A minibinder on the strand and loops of a DUF2642 domain protein

The surface covered here is mostly the exposed edge of a β-strand, flanked by two loops and the start of a helix. It belongs to a DUF2642 domain-containing protein from unclassified Geomicrobium, and the sequence shown may be only one domain of it. The binder is a minibinder of 84 residues. Every structure and outcome below is computed by a model; no experiment has tested any of them.

Target sequence: MIRWLLKCFCFRPQTLKGLLYKKVGKQVQVFTPFGVVSGTVVAVRGDYVVQIDADDREVLTNLWKIEMINEI
Starting binder: DKDAEVLKLLRQLVQAILNGEPVGEIELEIEELLKDEDEEVEYEFELDDKSIKPRNIKFRNSREIVDYIYFKKGRVRVIIRKAQ

Here is the predicted structure of the unmutated complex.
Amino acid sequence: MIRWLLKCFCFRPQTLKGLLYKKVGKQVQVFTPFGVVSGTVVAVRGDYVVQIDADDREVLTNLWKIEMINEI
Amino acid sequence: DKDAEVLKLLRQLVQAILNGEPVGEIELEIEELLKDEDEEVEYEFELDDKSIKPRNIKFRNSREIVDYIYFKKGRVRVIIRKAQ
Repeated sequence: MIRWLLKCFCFRPQTLKGLLYKKVGKQVQVFTPFGVVSGTVVAVRGDYVVQIDADDREVLTNLWKIEMINEI
Repeated sequence: DKDAEVLKLLRQLVQAILNGEPVGEIELEIEELLKDEDEEVEYEFELDDKSIKPRNIKFRNSREIVDYIYFKKGRVRVIIRKAQ
């Protein structure tokens, strides 16, 4: 069993999933170490969130990479 | 050999996306295989299910956003490049 995956799953994805789930249909900035994804939240899956960006592309962001979110 | 392994993982990744399944472990394996690649890489393969037409999908991770383009008969193109 991969111990670090269990810690990440237990502490981050559940709380973050609940927060992001409430943002479905809202325009959200998702902050990661590698950049910001701005777009409408359309789905929250098992380990990622789906946003539609300004270019009408589906952007999948892994939940354990998210540092902060901000509703626009 | 590495290309074959990446292709196998990309098939699993696309299938997981289509089924709404977790993708994180598959992504990590792909990133580990390509960690020393500095240039854009492109892969093309066919899906078993020819009826599915995925759209442009990007991942935001330590390497790059994965784009793929669906052609008729389940053909998928994946571009992996460094994050900007």

The binder lays its second strand along target residues 57 to 60, pairing backbone to backbone. Binder I17, I57 and F59 pack on target L60, and binder R55 forms a salt bridge with target E58. Nearby, the binder's loop at P22 and V23 and the start of its second helix at G24 meet target D47 and Y48. Each trial changes the parent, the best design so far, which at first is the starting binder.

What happens when the parent takes E25L/L28N/R60L/S62P? Binder R60 hydrogen-bonds through its side chain to the backbone of target F34 and packs on V37. S62 packs on F34, E25 only grazes W64, and L28 has no lasting contact. The variant ranks about level with the parent, which stays. L60 now packs on target G35 and V37, so greasy contact may make up for the lost hydrogen bond.

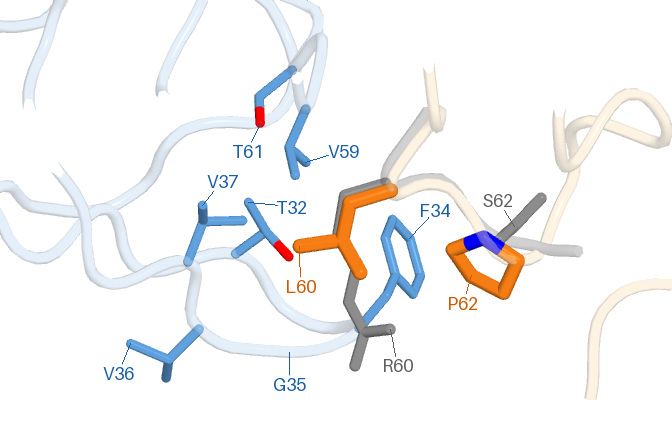
R60L and S62P near target F34, G35 and V37; old side chains are gray, new ones orange and target residues blue. Dashes in these pictures mark polar contacts in a single prediction; some don't hold up in repeat predictions, and the text doesn't count them.

Next comes a single substitution, G20L, in a binder loop where the glycine lightly touches target R45 and Y48. Is leucine a better neighbor for them? It ranks worse, and the parent is kept. The model finds no dependable placement for the variant, perhaps because leucine is much bulkier than glycine.

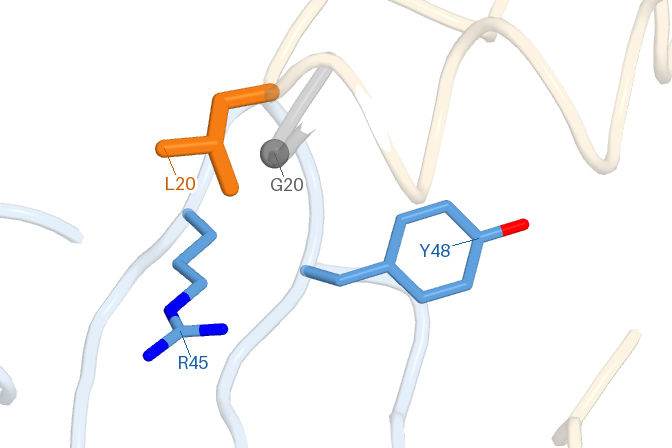
G20L beside target R45 and Y48.

F59 sits on the binder's second strand with its ring against target L60. What does F59D do? The variant is predicted to bind more weakly, so the parent stands. Its pose is unreliable, and the likely reason is simple: a charged aspartate is a poor partner for a greasy leucine.

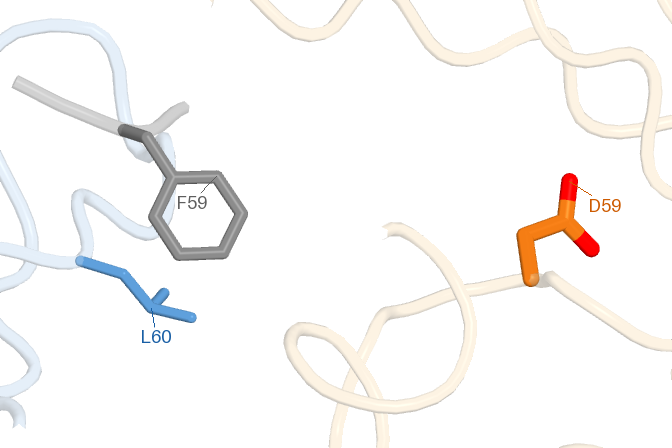
F59D near target L60, with the variant laid onto the earlier design's pose.

Consider V23H/E27T. Binder V23 packs on target Y48 while its backbone hydrogen-bonds to D47; E27, on the second helix, just brushes N62. How does the pair fare? It is expected to be a weaker binder, and the parent remains. No trustworthy pose emerges. Histidine is more polar than valine, which may suit this packing less, but the two changes are not separated.

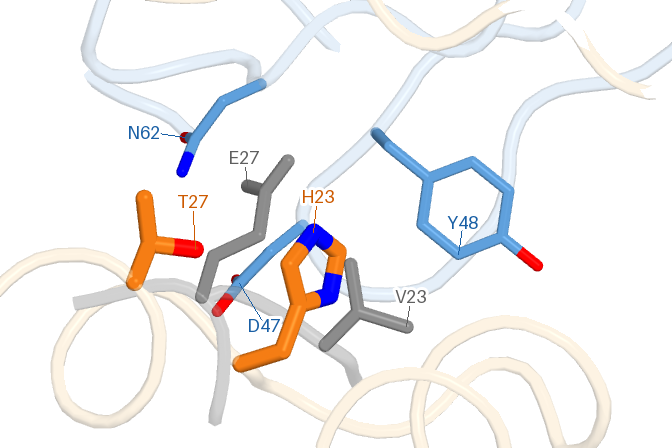
V23H and E27T near target D47, Y48 and N62.

Now take I57A/K58R, two neighbors on the binder's second strand. I57 packs on target E58 and L60; K58 pairs through its backbone with the same two residues, its positive charge close to that of target R57. Does the pair help? Predicted affinity decreases, leaving the parent in place, and the modelled complex is uncertain. Alanine offers much less greasy surface than isoleucine, a plausible cause, though K58R came with it.

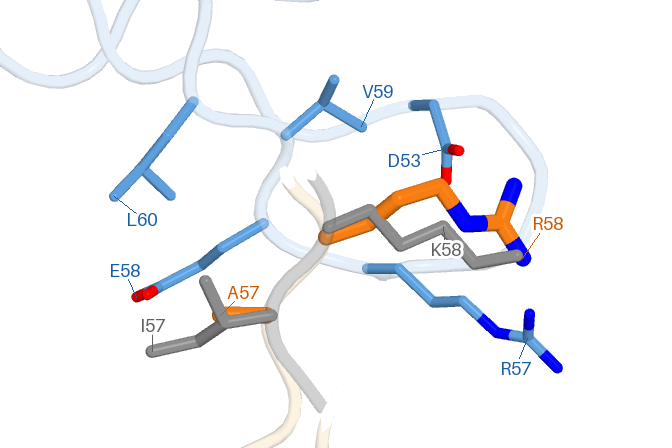
I57A and K58R near target R57, E58 and L60.

What of P22E/R60G? Binder P22 packs on target D47, and R60 still has its side-chain hydrogen bond to the backbone of F34 and its packing on V37. This variant ranks worse and is not carried forward. Its placement is not settled. Glutamate would bring a negative charge toward the negative D47, a possible but unproven reason, since R60G changed too.

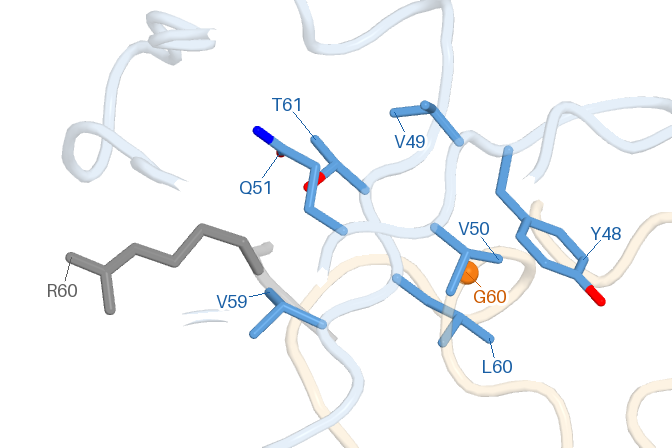
R60G near target V59, L60 and T61, with the variant laid onto the earlier design's pose.

Four substitutions arrive together in I17M/V23I/E25R/R55K. In the parent, I17 packs on target L60, V23 meets D47 and Y48, E25 grazes W64, and R55 holds its salt bridge with E58. Is the combination an improvement? No: it is predicted to bind more weakly, and the parent stays. The model cannot place it reliably. Lysine keeps the positive charge at position 55, so charge alone does not explain the result, and no single change can be blamed.

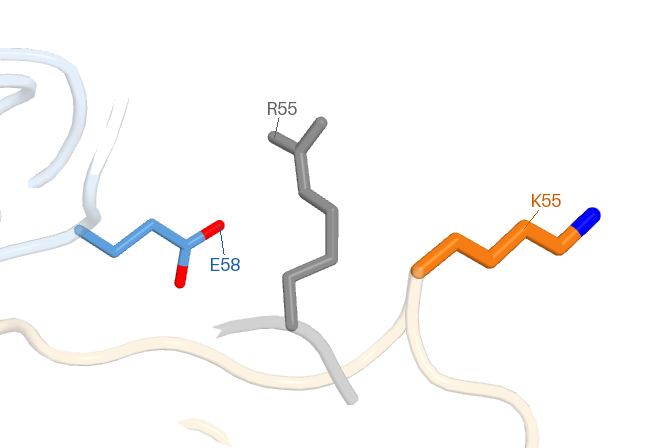
R55K near target E58, with the variant laid onto the earlier design's pose.

Return to binder F59 and its packing on target L60: what if the substitution is F59L? The prediction barely moves, so the parent is retained. L59 still packs on L60, although the hydrogen bond from R60 to the backbone of F34 disappears. One greasy side chain seems able to stand in for another here, unlike the aspartate tried earlier.

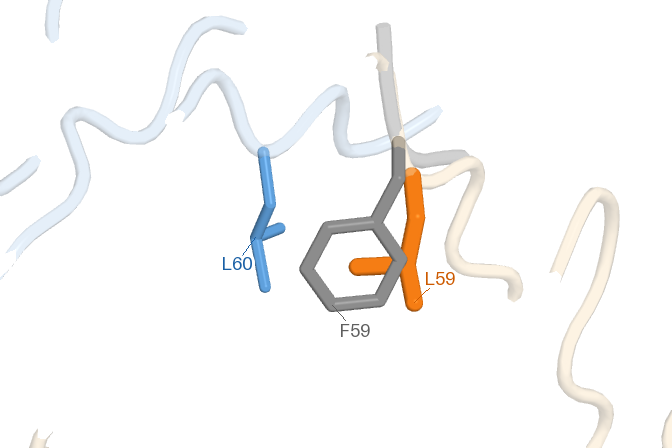
F59L near target L60.

K58R is now tried by itself, with K58 still paired to target E58 and L60 and close to R57. Does the longer-armed arginine matter? It makes no clear difference, and the parent holds. R58 packs on target R57 and keeps the backbone pairing, but like charges still face each other. Since this change alone is nearly neutral, I57A looks the likelier source of the earlier pair's loss.

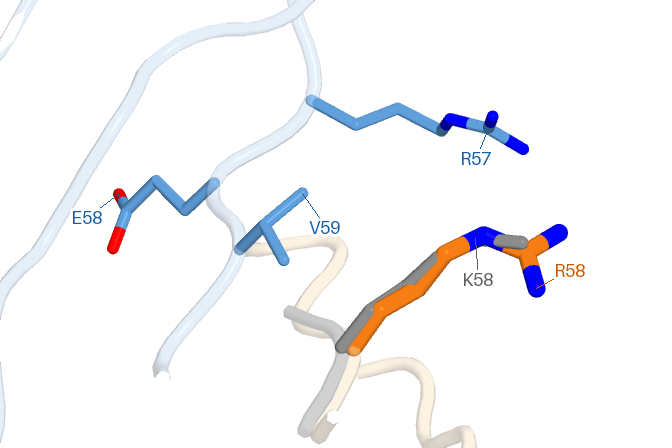
K58R near target R57, E58 and V59.

How does E31Q/N56G/I57L/F59M compare? E31 has no steady contact with the target, N56 pairs through its backbone with target E58, I57 packs on E58 and L60, and F59 packs on L60. The combination ranks worse, so the parent is unchanged, and its modelled pose is doubtful. Glycine is flexible and could loosen the strand, but four changes at once leave the cause open.

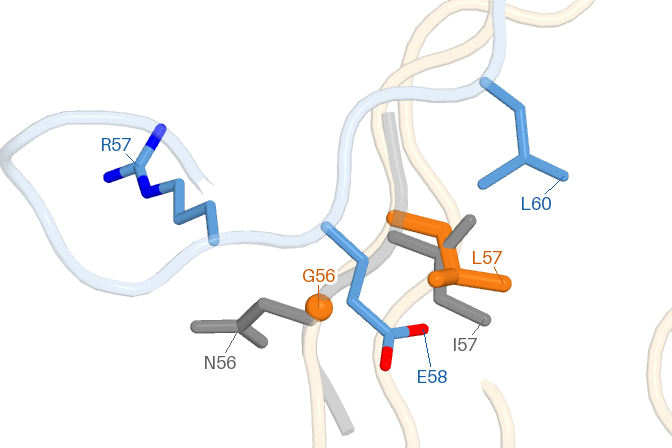
N56G and I57L near target R57, E58 and L60.

The next set is V23I/G24F/F59I/R60S. V23 touches target D47 and Y48, G24 hydrogen-bonds to D47 through its backbone, F59 packs on L60, and R60 reaches F34 and V37. What is the net effect? This is expected to be a far stronger binder and becomes the new parent. I23 now packs on L60 as well as Y48, F24 packs on D47 and N62, and I59 stays on L60, while S60 keeps only its backbone pairing. Added greasy surface probably helps, but the four shares cannot be divided.

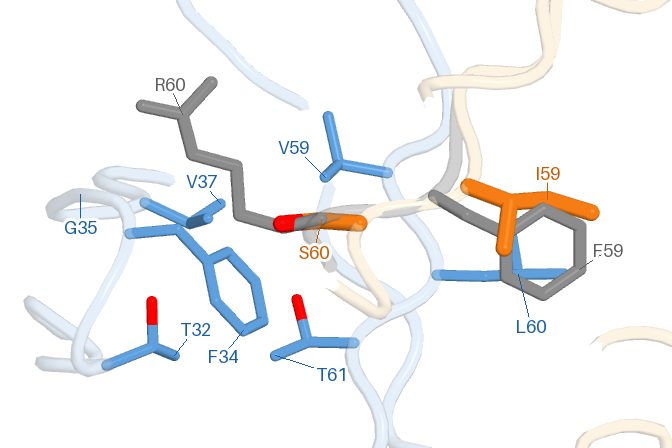
F59I and R60S near target F34, V37 and L60.

In this new parent, R63 sits in a binder loop and lightly touches target F34. Does reversing its charge with R63E change anything? Predicted affinity stays about the same, and the parent is kept. E63 packs on F34, and binder G20 gains a backbone hydrogen bond with target G46. The charge at position 63 appears to matter little.

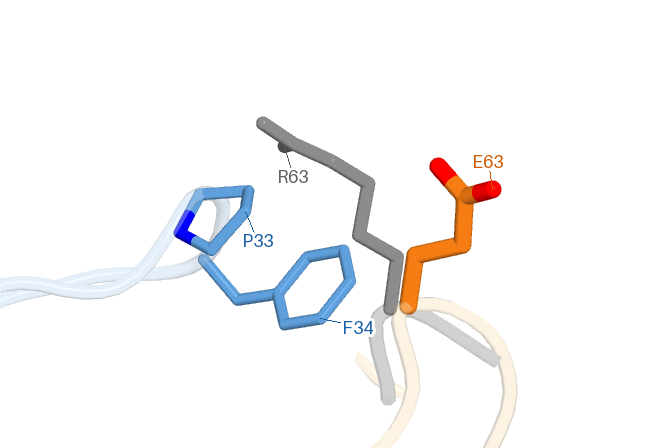
R63E near target P33 and F34.

Binder I57 still packs on target E58 and L60. What follows from I57K alone? The variant ranks far worse, and the parent remains. No firm pose is found. Lysine's charge probably sits badly where a greasy side chain met L60, even with the negative E58 close by.

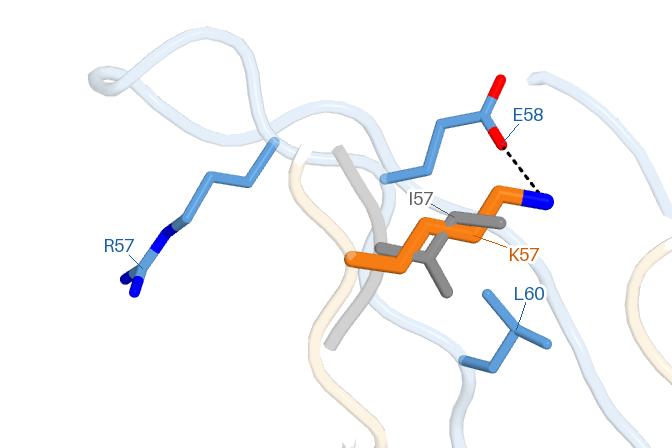
I57K near target R57, E58 and L60.

Two positions changed earlier are changed again in F24A/I59Q. F24 packs on target D47 and N62, and I59 packs on L60. Are these side chains needed? The variant is predicted to bind much more weakly, so the parent stands. The modelled complex is not dependable. Alanine is small and glutamine is polar, so both changes reduce greasy surface, and either could be responsible.

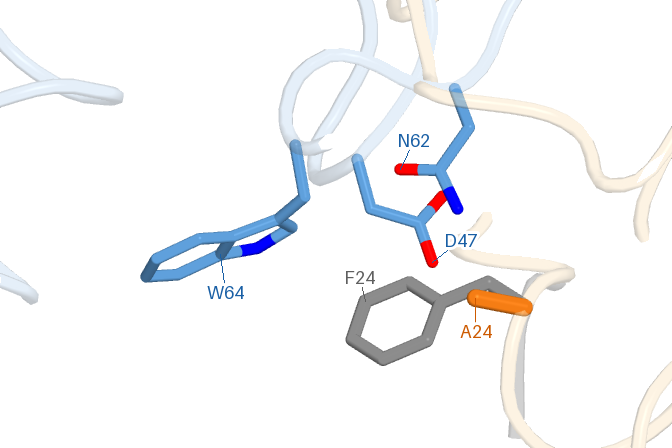
F24A near target D47, N62 and W64, with the variant laid onto the earlier design's pose.

F71 lies on the binder's third strand, with no steady contact to the target. Can F71I affect binding from there? It ranks better and becomes the parent. I71 makes no steady contact either, so the interface does not explain the gain; an effect on the binder's own packing is possible.

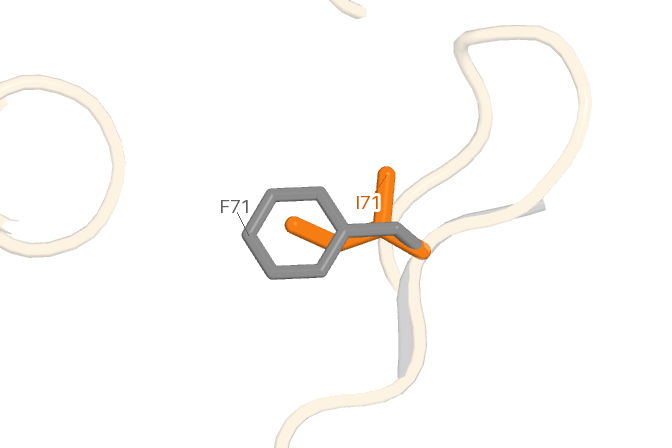
F71I, with no target residue close enough to be drawn.

Now consider G20V/P22K/F24S/K58V. G20 lightly touches target R45 and Y48, P22 packs on D47, F24 packs on D47, Y48, T61 and N62, and K58 packs on R57 while pairing with E58 and L60. Is this a useful exchange? Predicted affinity decreases sharply, and the parent is kept. Many contacts persist: V20 reaches R45, K22 stays on D47, and V58 packs on R57 and V59. S24 hydrogen-bonds to D47 but no longer packs as F24 did. That loss of aromatic surface may count, though the four changes are not separated.

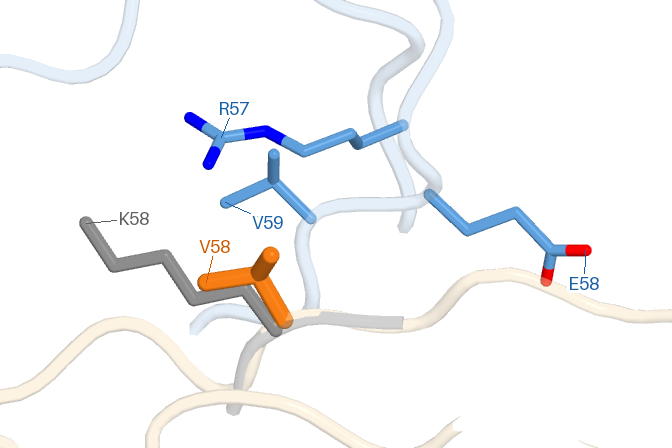
K58V near target R57, E58 and V59.

E40, on the binder's first strand, has no steady contact with the target. What does E40P do? Essentially nothing in the prediction, so the parent stays. P40 makes no steady contact either, which fits a site away from the interface.

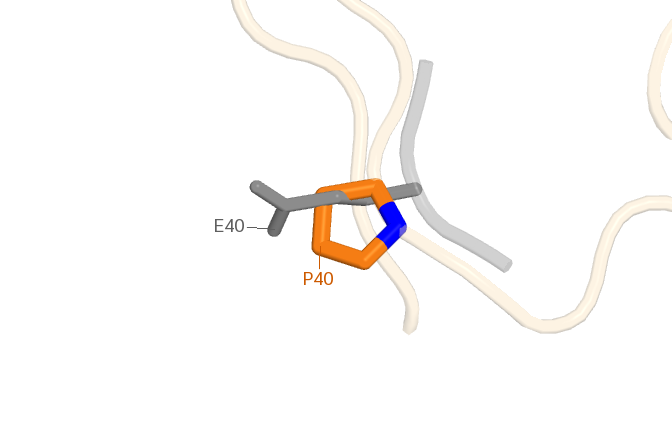
E40P, with no target residue close enough to be drawn.

R81, on the fourth strand, is likewise out of steady contact. Does the charge reversal R81E register? The variant and the parent rank about equally, and the parent is retained. With E81 also off the target, its charge has little there to act on.

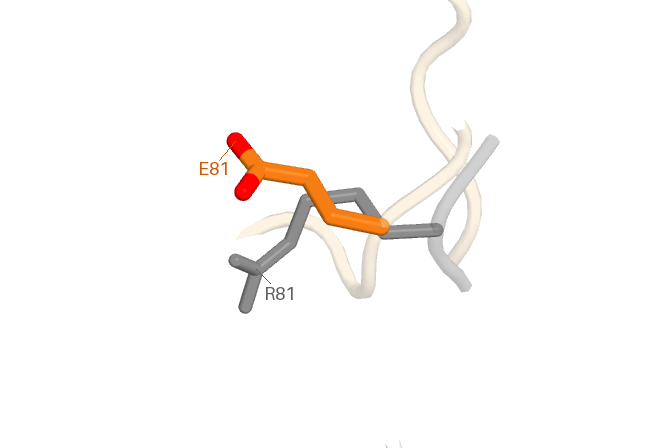
R81E, with no target residue close enough to be drawn.

Finally, E37I/S60R. E37 is in a loop without steady target contact, and S60 has its backbone pairing with target L60. What does the pair bring? It is predicted to bind more tightly and becomes the parent. R60 packs on target F34, binder R55 now packs on E58, and the backbone of N61 hydrogen-bonds to K65. Arginine's longer side chain plausibly reaches more of the target than serine's, but I37 makes no steady contact and its share is unknown.

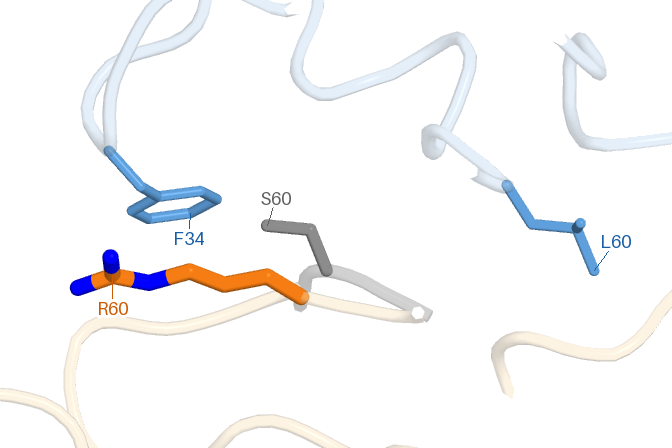
S60R near target F34 and L60.

This last variant is the overall best, and it ranks far better than the starting binder.

Final binder: DKDAEVLKLLRQLVQAILNGEPIFEIELEIEELLKDIDEEVEYEFELDDKSIKPRNIKIRNSREIVDYIYIKKGRVRVIIRKAQ

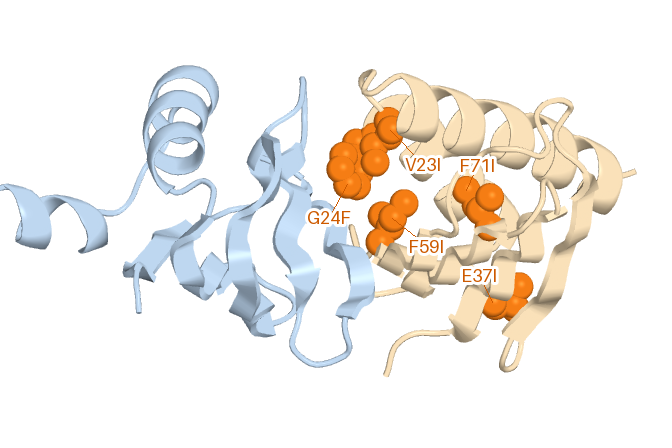
The whole final complex, with the target pale blue, the binder pale orange and the side chains that differ from the start as orange spheres.

What does this target want from a binder? Above all, the predictions favor greasy side chains facing target L60. At binder position 57, isoleucine is the safest choice: lysine alone is far worse, and alanine is probably harmful. At 59, phenylalanine, leucine and isoleucine all serve, whereas aspartate does not. At 24, phenylalanine is favored for its packing around D47 and N62; alanine and serine appear only in much weaker combinations. Isoleucine at 23 belongs to the best design but also to a losing set, so it is no guarantee. Near target E58, R55 offers a fitting opposite charge, though its replacement was never tested alone. Position 58 accepts lysine or arginine, with its backbone pairing kept. Position 60 is more forgiving, and its arginine works best in the final setting. At 20, glycine is favored over bulky leucine. Away from the interface, changes may do nothing or, like F71I, help for reasons the contacts do not show.